Client: How can a nanobody grip a site that mixes greasy side chains, charges of both signs and exposed backbone? The target is a YqcI/YcgG family protein from Bacillaceae.

Target sequence: MTILYDKDSLQKHIITLPHWQQEAFCSFKLKMTDKNKPFPCIPAQHGFTANHLRYGFIGDPRDPNTSEDFATLLKEYTECSRDTGQYASLIVFIHTPIDLMRETTVKDFEHMYWSLLNTTSRLDEMEWPTHIPNDPMENTWEFCFHNESYFVYCATPAHVNRQSRHFSCMMLALTPRWVLQGIMNSEKRSRKLKNLIRQRLAAYDKAPIHPSLKNYGEKDNYEWQQYFLRDDETIPSKCPFSRIIKYLNKNK

Starting nanobody: QVQLVESGGGLVQAGGSLRLSCAASGFTSDNYQTHWYRQAPGKEREWVAAIWSDGIFTHYADSVKGRFTISRDNAKNTVYLQMNSLKPEDTAVYYCNVLEFLYSGGREDYWGQGTQVTVSS

Computed backbone of the complex, before any changes:
């Protein structure tokens, strides 16, 4: 059974959770509050402080039941996300057993990440939103679930050069597009925030800023290339997202 | 290169306690895991416990959960394995292992020489 927490409810129940879940939230809290090494995503820090973030825990990404739990969690989040605050995001901690910790490369995690998104998307009871392309080759494509579009950040224990993408277990942050639109509601404020984030990112990571980190809607920008950043400057040759659209086949 | 020195092994009676230490040096990255493995005579090497370099995330084999505790002293760059309620089955050579995640994208395993733990009935 999956449970959606806010910061207060998670803190109240923390001692009853499995140890890895307690450790994950403790590590996340330290990352969001570290004043000596400020995390690059300023909106996420604001969301944490203001209790706009929501939290969930899912199992081993290799377990076939994990996508069902993720779909349930993401459905529940989508139904309340617009009431949680302007810096809303869902943080999903993923159980990462010792064999994954020890043996799994960044590219192996990338494969597991996209496999999870693919299998979860197939469980979606809702049609793809009419205003978002369903072809990931379109530059305005975004991951969608339950009639909402998301930026789907991933961090892994295998990242080294991009500490901004490191976490001691596999972790997702799903941010609705309306949140990003609200934060970026003027070109001047958007430019200031992006410059500050990039300054933090350059200080936080040992690798150069990834070439894929560009602006939404521009013709050479593909948001999916920014979801899972590899520890180098490369990207997959094509978008790994795959969804079977049964409704189109049925209505031919 | 990473160098590891284990200590704290010895002879103890069943139900007793020992604390193993793994002092480490020579890391080239901030991302590494410290593991304890053990190997009894005539058996394959068995994983026991792990801790991340952040000192927060820990993992335990089912056979030692609740009896063993792994911890890290950042000031001394030393990882400890506190072994309580020891059983004759815990008799083995215990090895410290560091898995270092390199900036090049590779990984390196480093092993200590091992320290003997003997639990008498």
């Amino acid at each position: 059974m999956t449970i959606l927490y806010d910061k207060d409810s998670l803190q109240k129940h923390i001692i009853t959770l499995p140890h890895w879940q307690q450790e994950a939230f403790c590590s996340f809290k330290l990352k969001m509050t570290d004043k000596n090494k400020p995390f690059p995503c300023i909106p996420a820090q604001h969301g944490f402080t203001a209790n706009h973030l929501r939290y969930g825990f899912i199992g081993d990404p290799r377990d076939p039941n994990t996508s069902e739990d993720f779909a349930t969690l993401l459905k529940e989040y989508t139904e309340c996300s617009r009431d949680t605050g302007q810096y809303a995001s869902l943080i999903v901690f993923i159980h990462t057993p010792i064999d994954l910790m020890r043996e799994t490369t960044v590219k192996d995690f990338e494969h597991m990440y996209w496999s999870l998104l693919n299998t979860t998307s197939r469980l979606d009871e809702m049609e793809w939103p009419t205003h978002i392309p369903n072809d990931p080759m379109e530059n305005t494509w975004e991951f969608c679930f339950h009639n909402e579009s998301y930026f789907v950040y991933c961090a892994t224990p295998a990242h080294v050069n991009r500490q901004s993408r490191h976490f001691s277990c596999m972790m997702l942050a799903l941010t609705p597009r309306w949140v990003l639109q609200g934060i970026m509601n003027s070109e001047k404020r958007s430019r200031k925030l992006k410059n500050l984030i990039r300054q933090r990112l350059a200080a936080y990571d040992k690798a150069p800023i990834h070439p894929s980190l560009k602006n939404y809607g521009e013709k050479d920008n593909y948001e999916w290339q920014q979801y899972f950043l590899r520890d180098d400057e490369t990207i997959p040759s094509k978008c790994p997202f795959s969804r079977i659209i049964k409704y189109l086949n049925k209505n031919k | 290169q990473v160098q590891l020195v284990e200590s704290g092994g010895g002879l103890v009676q069943a139900g007793g306690s020992l604390r193993l230490s793994c002092a480490a040096s020579g890391f080239t990255s901030d991302n590494y895991q410290t593991h304890w493995y053990r190997q009894a005579p005539g058996k394959e090497r068995e994983w026991v416990a792990a801790i991340w370099s952040d000192g927060i995330f820990t993992h335990y084999a089912d056979s030692v959960k609740g009896r063993f505790t792994i911890s890290r002293d950042n000031a001394k760059n030393t990882v400890y394995l506190q072994m309580n309620s020891l059983k004759p089955e815990d008799t083995a050579v215990y090895y410290c292992n560091v898995l270092e995640f390199l900036y090049s994208g590779g990984r390196e395993d480093y092993w200590g020489q091992g320290t003997q733990v003997t639990v008498s009935s």

Consultant: It has to cover the nonpolar patches while giving polar groups partners to replace the water they lose. All structures and outcomes here are computed, with no experimental backing. Numbering runs sequentially along each chain, without an antibody scheme.

Client: In the first round, would Q33M/F101R compromise the binder's hold?

Consultant: Unlikely; the predicted hold tightens. In CDR1, Gln33 hydrogen-bonds to the backbone of target Met101, whereas Met33 lies against target Ile98 and Met101. In CDR3, Phe101 rests on target Ala158 and Val160; Arg101 keeps Ala158 and hydrogen-bonds to the target backbone at Met101 and Thr104. Plausibly methionine suits the greasy patch while arginine takes over the backbone bonding. Both carry forward into the running best.

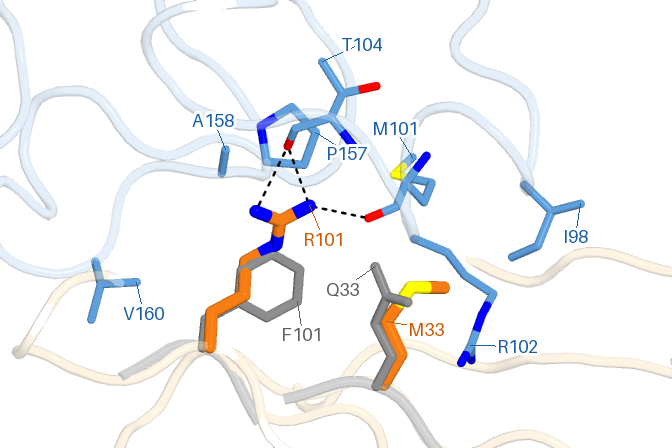
Q33M/F101R near target Ile98, Met101, Thr104 and Ala158, with old side chains gray, new ones orange and target residues blue. The close-ups each come from a single predicted structure, whose polar contacts are dashed; the text goes by what most predictions agree on, which may be fewer bonds.

Client: Is binding diminished in the Y103W/R107G variant?

Consultant: Yes, predicted binding is diminished. In CDR3, Trp103 still touches target Asn161 and reaches Asp231 and Asp232, but loses Tyr103's backbone bond to Asn161 and its contacts with Val160 and Lys206. Glycine forfeits Arg107's salt bridge to target Glu103 and its bonds to the nearby backbone. Either loss could matter, and neither swap stays.

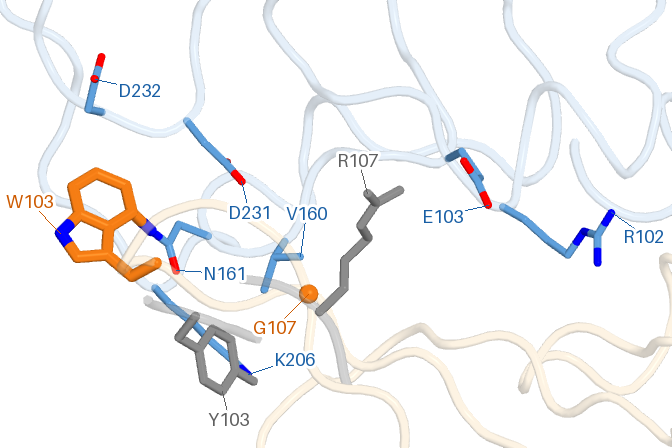
Y103W/R107G with target Arg102, Glu103, Val160, Asn161 and Lys206.

Client: In what direction, if any, would I56V/R101F move binding?

Consultant: Sharply downward, in the prediction. Ile56 in CDR2 nestles against target Glu23, Cys26 and Leu30, while the shorter valine only grazes Leu30. Phe101 regains target Val160, but its ring cannot supply arginine's hydrogen bonds. Binder Arg107 picks up those backbone partners, apparently without making up the loss.

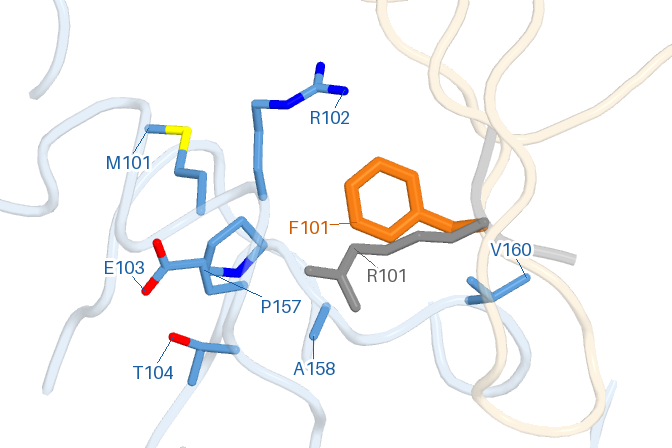
R101F with target Met101, Thr104, Ala158 and Val160.

Client: What would you expect F57V/R101F to do to binding strength?

Consultant: Probably weaken it. Phe57 in CDR2 spans target Glu23, Ala24, Ser168 and Cys169; valine reaches only Ser168, suggesting that this surface needs a broad side chain. Phe101 again gives up arginine's backbone bonds, so the blame cannot be divided.

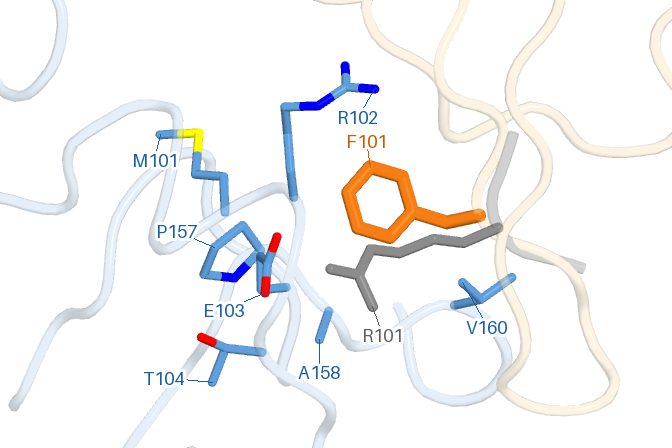
R101F beside target Met101, Thr104 and Ala158.

Client: Does R101S/L102H leave the target bound more firmly than the running best does?

Consultant: No, much less firmly, by prediction. Ser101 touches target Val160 but seems too short to reach the backbone that arginine bonds to. Its CDR3 neighbor Leu102 only brushes Val160, and histidine there finds no lasting partner. Binder Asn31 also loses its bonds to the target backbone at Pro157 and His159.

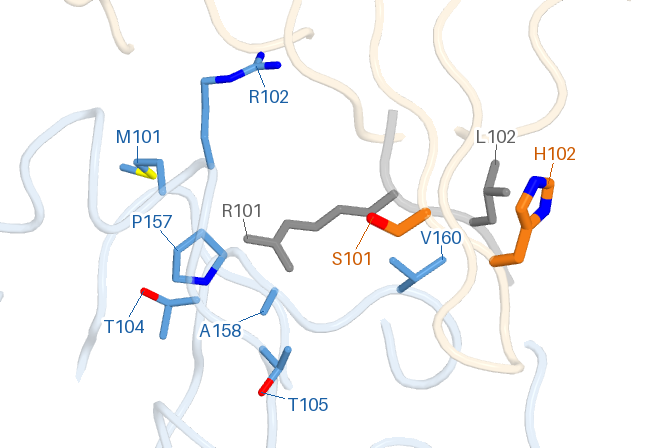
R101S/L102H with target Met101, Thr104, Ala158 and Val160.

Client: Is Y103H/R107K a stronger binder than the running best?

Consultant: Yes, it is predicted to be stronger. His103 preserves tyrosine's contacts with target Val160, Asn161 and Lys206, including the backbone bond, and adds a side-chain hydrogen bond to Asn161. Lys107 touches less than arginine does, yet keeps the salt bridge to target Glu103 and the bond to the backbone of target Arg102. The compact polar ring may explain the gain, though it is not tested alone. Both swaps join the running best.

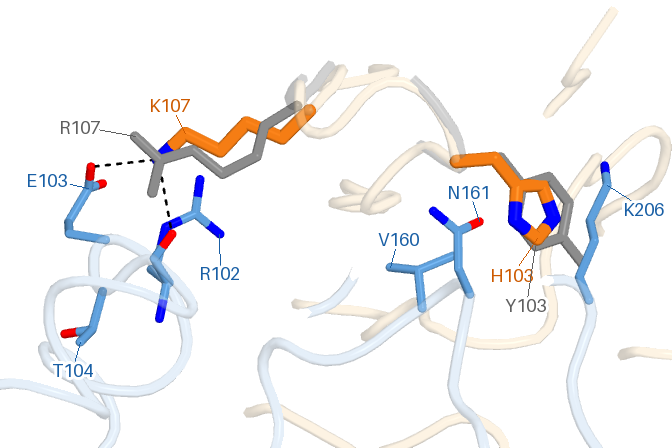
Y103H/R107K with target Arg102, Glu103, Val160, Asn161 and Lys206.

Client: Would N31D/R101F compromise the hold?

Consultant: Yes, the predicted hold suffers severely, and no reliable binding arrangement emerges. In the running best, Asn31 in CDR1 hydrogen-bonds to the target backbone at Pro157 and His159 and touches Val160. Aspartate lacks the amide's donor group and could repel backbone oxygens. With Arg101's bonds also removed, that remains an inference.

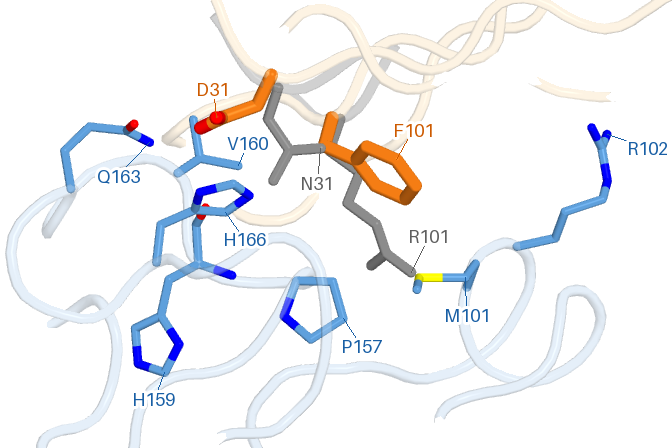
N31D/R101F laid onto the earlier design's pose, near target Met101, Pro157, His159 and Val160.

Client: Is binding diminished with I56Y/L99R?

Consultant: Yes, greatly diminished in the prediction, which cannot place this variant with confidence. Tyrosine may be too bulky where Ile56 fits against target Glu23, Cys26 and Leu30. Leu99 in CDR3 lies along target Arg102, so arginine there could bring like charges together. Neither explanation can be checked against new contacts.

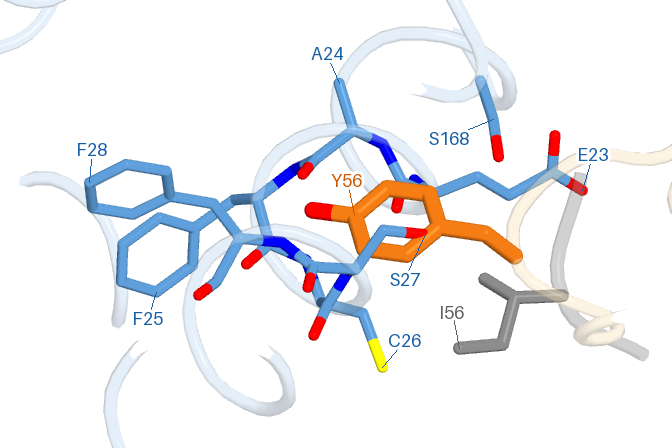
I56Y laid onto the earlier design's pose, near target Glu23, Cys26 and Ser27.

Client: Which way, if any, would T58V/R101Y move binding?

Consultant: Steeply downward, as modelled. In CDR2, Val58 retains the backbone bond to target Glu23 but lacks the hydroxyl with which Thr58 also bonds to it. Tyr101 bonds to the backbone of target Met101 and touches Pro157 and Ala158, but misses Thr104. Binder Lys107 takes up Thr104 and loses its salt bridge. The added nonpolar contact seems poor compensation for these polar links.

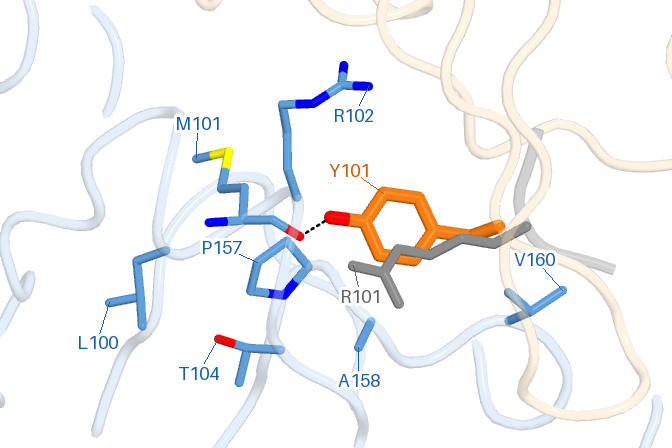
R101Y with target Met101, Thr104, Pro157 and Ala158.

Client: What should I expect of N31E/R101F?

Consultant: Probably much weaker binding, with no dependable pose. Glutamate is longer than aspartate but equally unable to donate Asn31's hydrogen bonds to the target backbone, and Arg101's bonds are forfeited too. R101F still yields a pose alongside I56V or F57V in an earlier design, which hints that an acid at binder position 31 adds harm of its own.

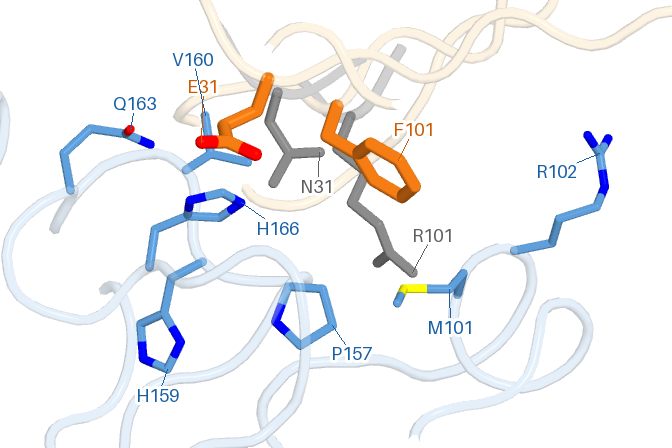
N31E/R101F laid onto the earlier design's pose, near target Met101, Pro157, His159 and Val160.

Client: Does S29N/H103N hold the target more firmly than the running best?

Consultant: No, less firmly, according to the prediction. Ser29 in CDR1 skims target Val160, and asparagine merely skims Val160 and Lys206. Asn103 keeps the backbone bond to target Asn161 but loses histidine's side-chain bond and its contacts with Val160 and Lys206, perhaps for want of a ring. Binder Asn31 also lets go of the target backbone.

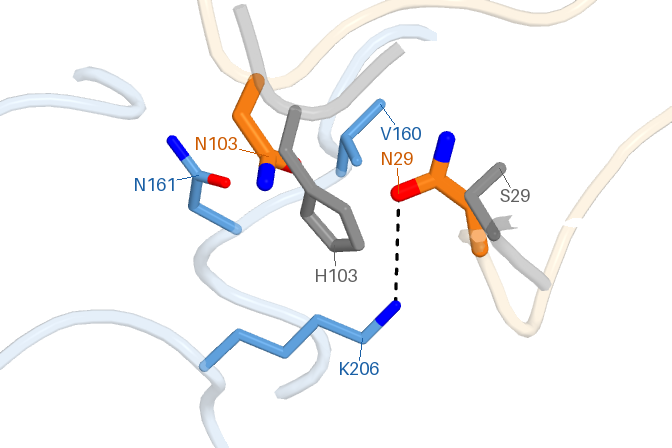
S29N/H103N with target Val160, Asn161 and Lys206.

Client: Is S29T/H35V a stronger binder than the running best?

Consultant: Yes, stronger in the prediction. Thr29 settles against target Val160, plausibly through its extra methyl group. Also in CDR1, Val35 keeps His35's contact with target Ile98 but drops its packing and hydrogen bond with target Arg102, which binder Met33 now touches. Better nonpolar fit may outweigh the lost bond, though the contacts alone do not settle why. Both swaps carry forward.

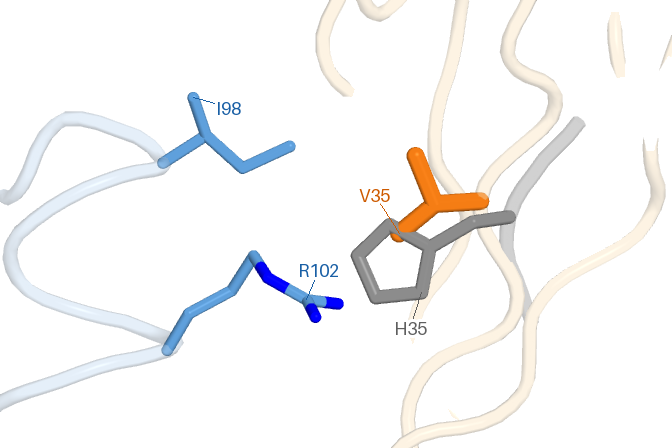
H35V with target Ile98 and Arg102.

Client: Would F57L/T58I compromise the hold?

Consultant: Yes, the predicted hold loosens greatly. Leu57 keeps target Met101 and Ser168 but loses the ring's reach to Glu23, Ala24 and Cys169. Ile58, like valine, keeps the backbone bond to target Glu23 without the hydroxyl bond. Binder Val35 and His59 also lose target Ile98, so the disturbance appears to spread.

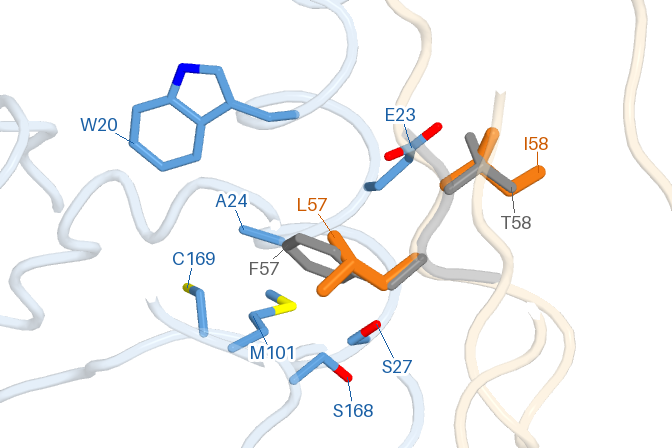
F57L/T58I with target Glu23, Ala24, Met101, Ser168 and Cys169.

Client: Is binding diminished in I56V/R101D?

Consultant: Yes, predicted binding falls a long way, and the binder shifts on the target. Val56 makes only glancing contact with target Glu23, Ser27 and Leu30, in place of isoleucine's snug fit. Asp101 scarcely reaches target Ala158 and Val160 and makes none of arginine's backbone bonds, as might be expected of a short acid.

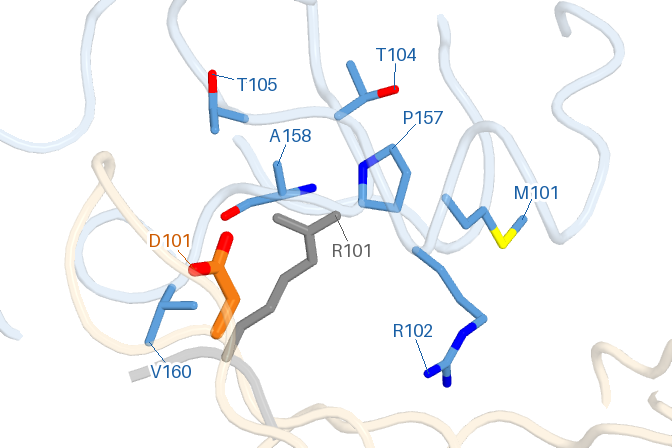
R101D with target Met101, Thr104, Ala158 and Val160.

Client: In what direction would D54N/R101D move binding?

Consultant: Far downward, as computed. Asp54 in CDR2 hydrogen-bonds to target Ser168, whereas asparagine, typically a weaker acceptor, finds no stable contact. Asp101 lies against target Ala158 and Val160 but again lacks arginine's bonds. Either swap could be responsible, and neither is kept.

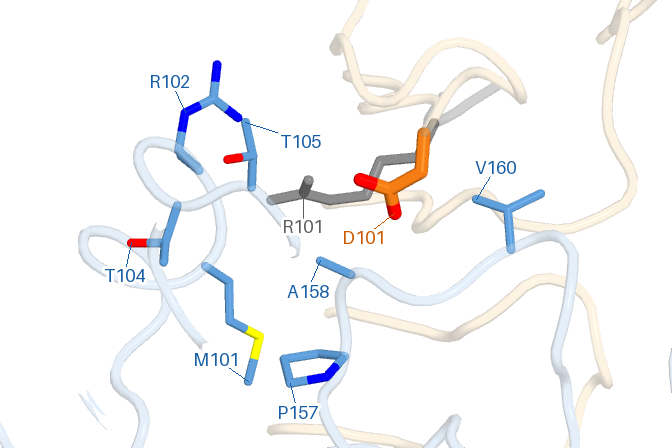
R101D beside target Met101, Thr104, Ala158 and Val160.

Client: Which design comes out best overall?

Consultant: The one carrying S29T/Q33M/H35V/F101R/Y103H/R107K. Its modelled interface is confident, and it is predicted to bind far better than the start.

Final sequence: QVQLVESGGGLVQAGGSLRLSCAASGFTTDNYMTVWYRQAPGKEREWVAAIWSDGIFTHYADSVKGRFTISRDNAKNTVYLQMNSLKPEDTAVYYCNVLERLHSGGKEDYWGQGTQVTVSS

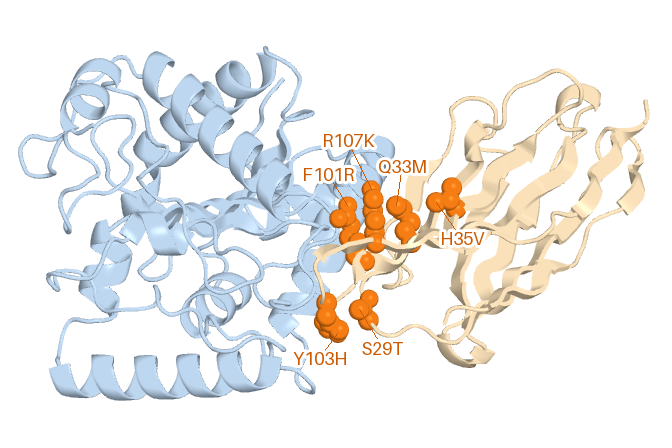
The whole final complex, with the target pale blue, the binder pale orange and side chains that differ from the start as orange spheres.

Client: So what does this target want from a binder?

Consultant: The predictions favor hydrogen-bond donors facing its exposed backbone: binder Arg101 for target Met101 and Thr104, and binder Asn31 for target Pro157 and His159. They favor nonpolar cover from binder Met33 and Val35 over target Ile98, and from binder Thr29 against target Val160. In CDR2, they favor Ile56 and the Phe57 ring for packing, Thr58's hydroxyl for target Glu23, and Asp54 for target Ser168. In CDR3, they favor His103's small polar ring at target Asn161 and a positive charge at binder position 107 for target Glu103. Binder Tyr37, Asn97, Leu99 and Asp109 surround target Arg102 in both the starting and final models.

Because the swaps come in pairs, each preference is an inference. With that caveat, the predictions argue against replacing binder Arg101, putting an acid at binder position 31, resizing binder Ile56, stripping the ring or hydroxyl from binder positions 57 and 58, or setting arginine at binder position 99 against the target's Arg102.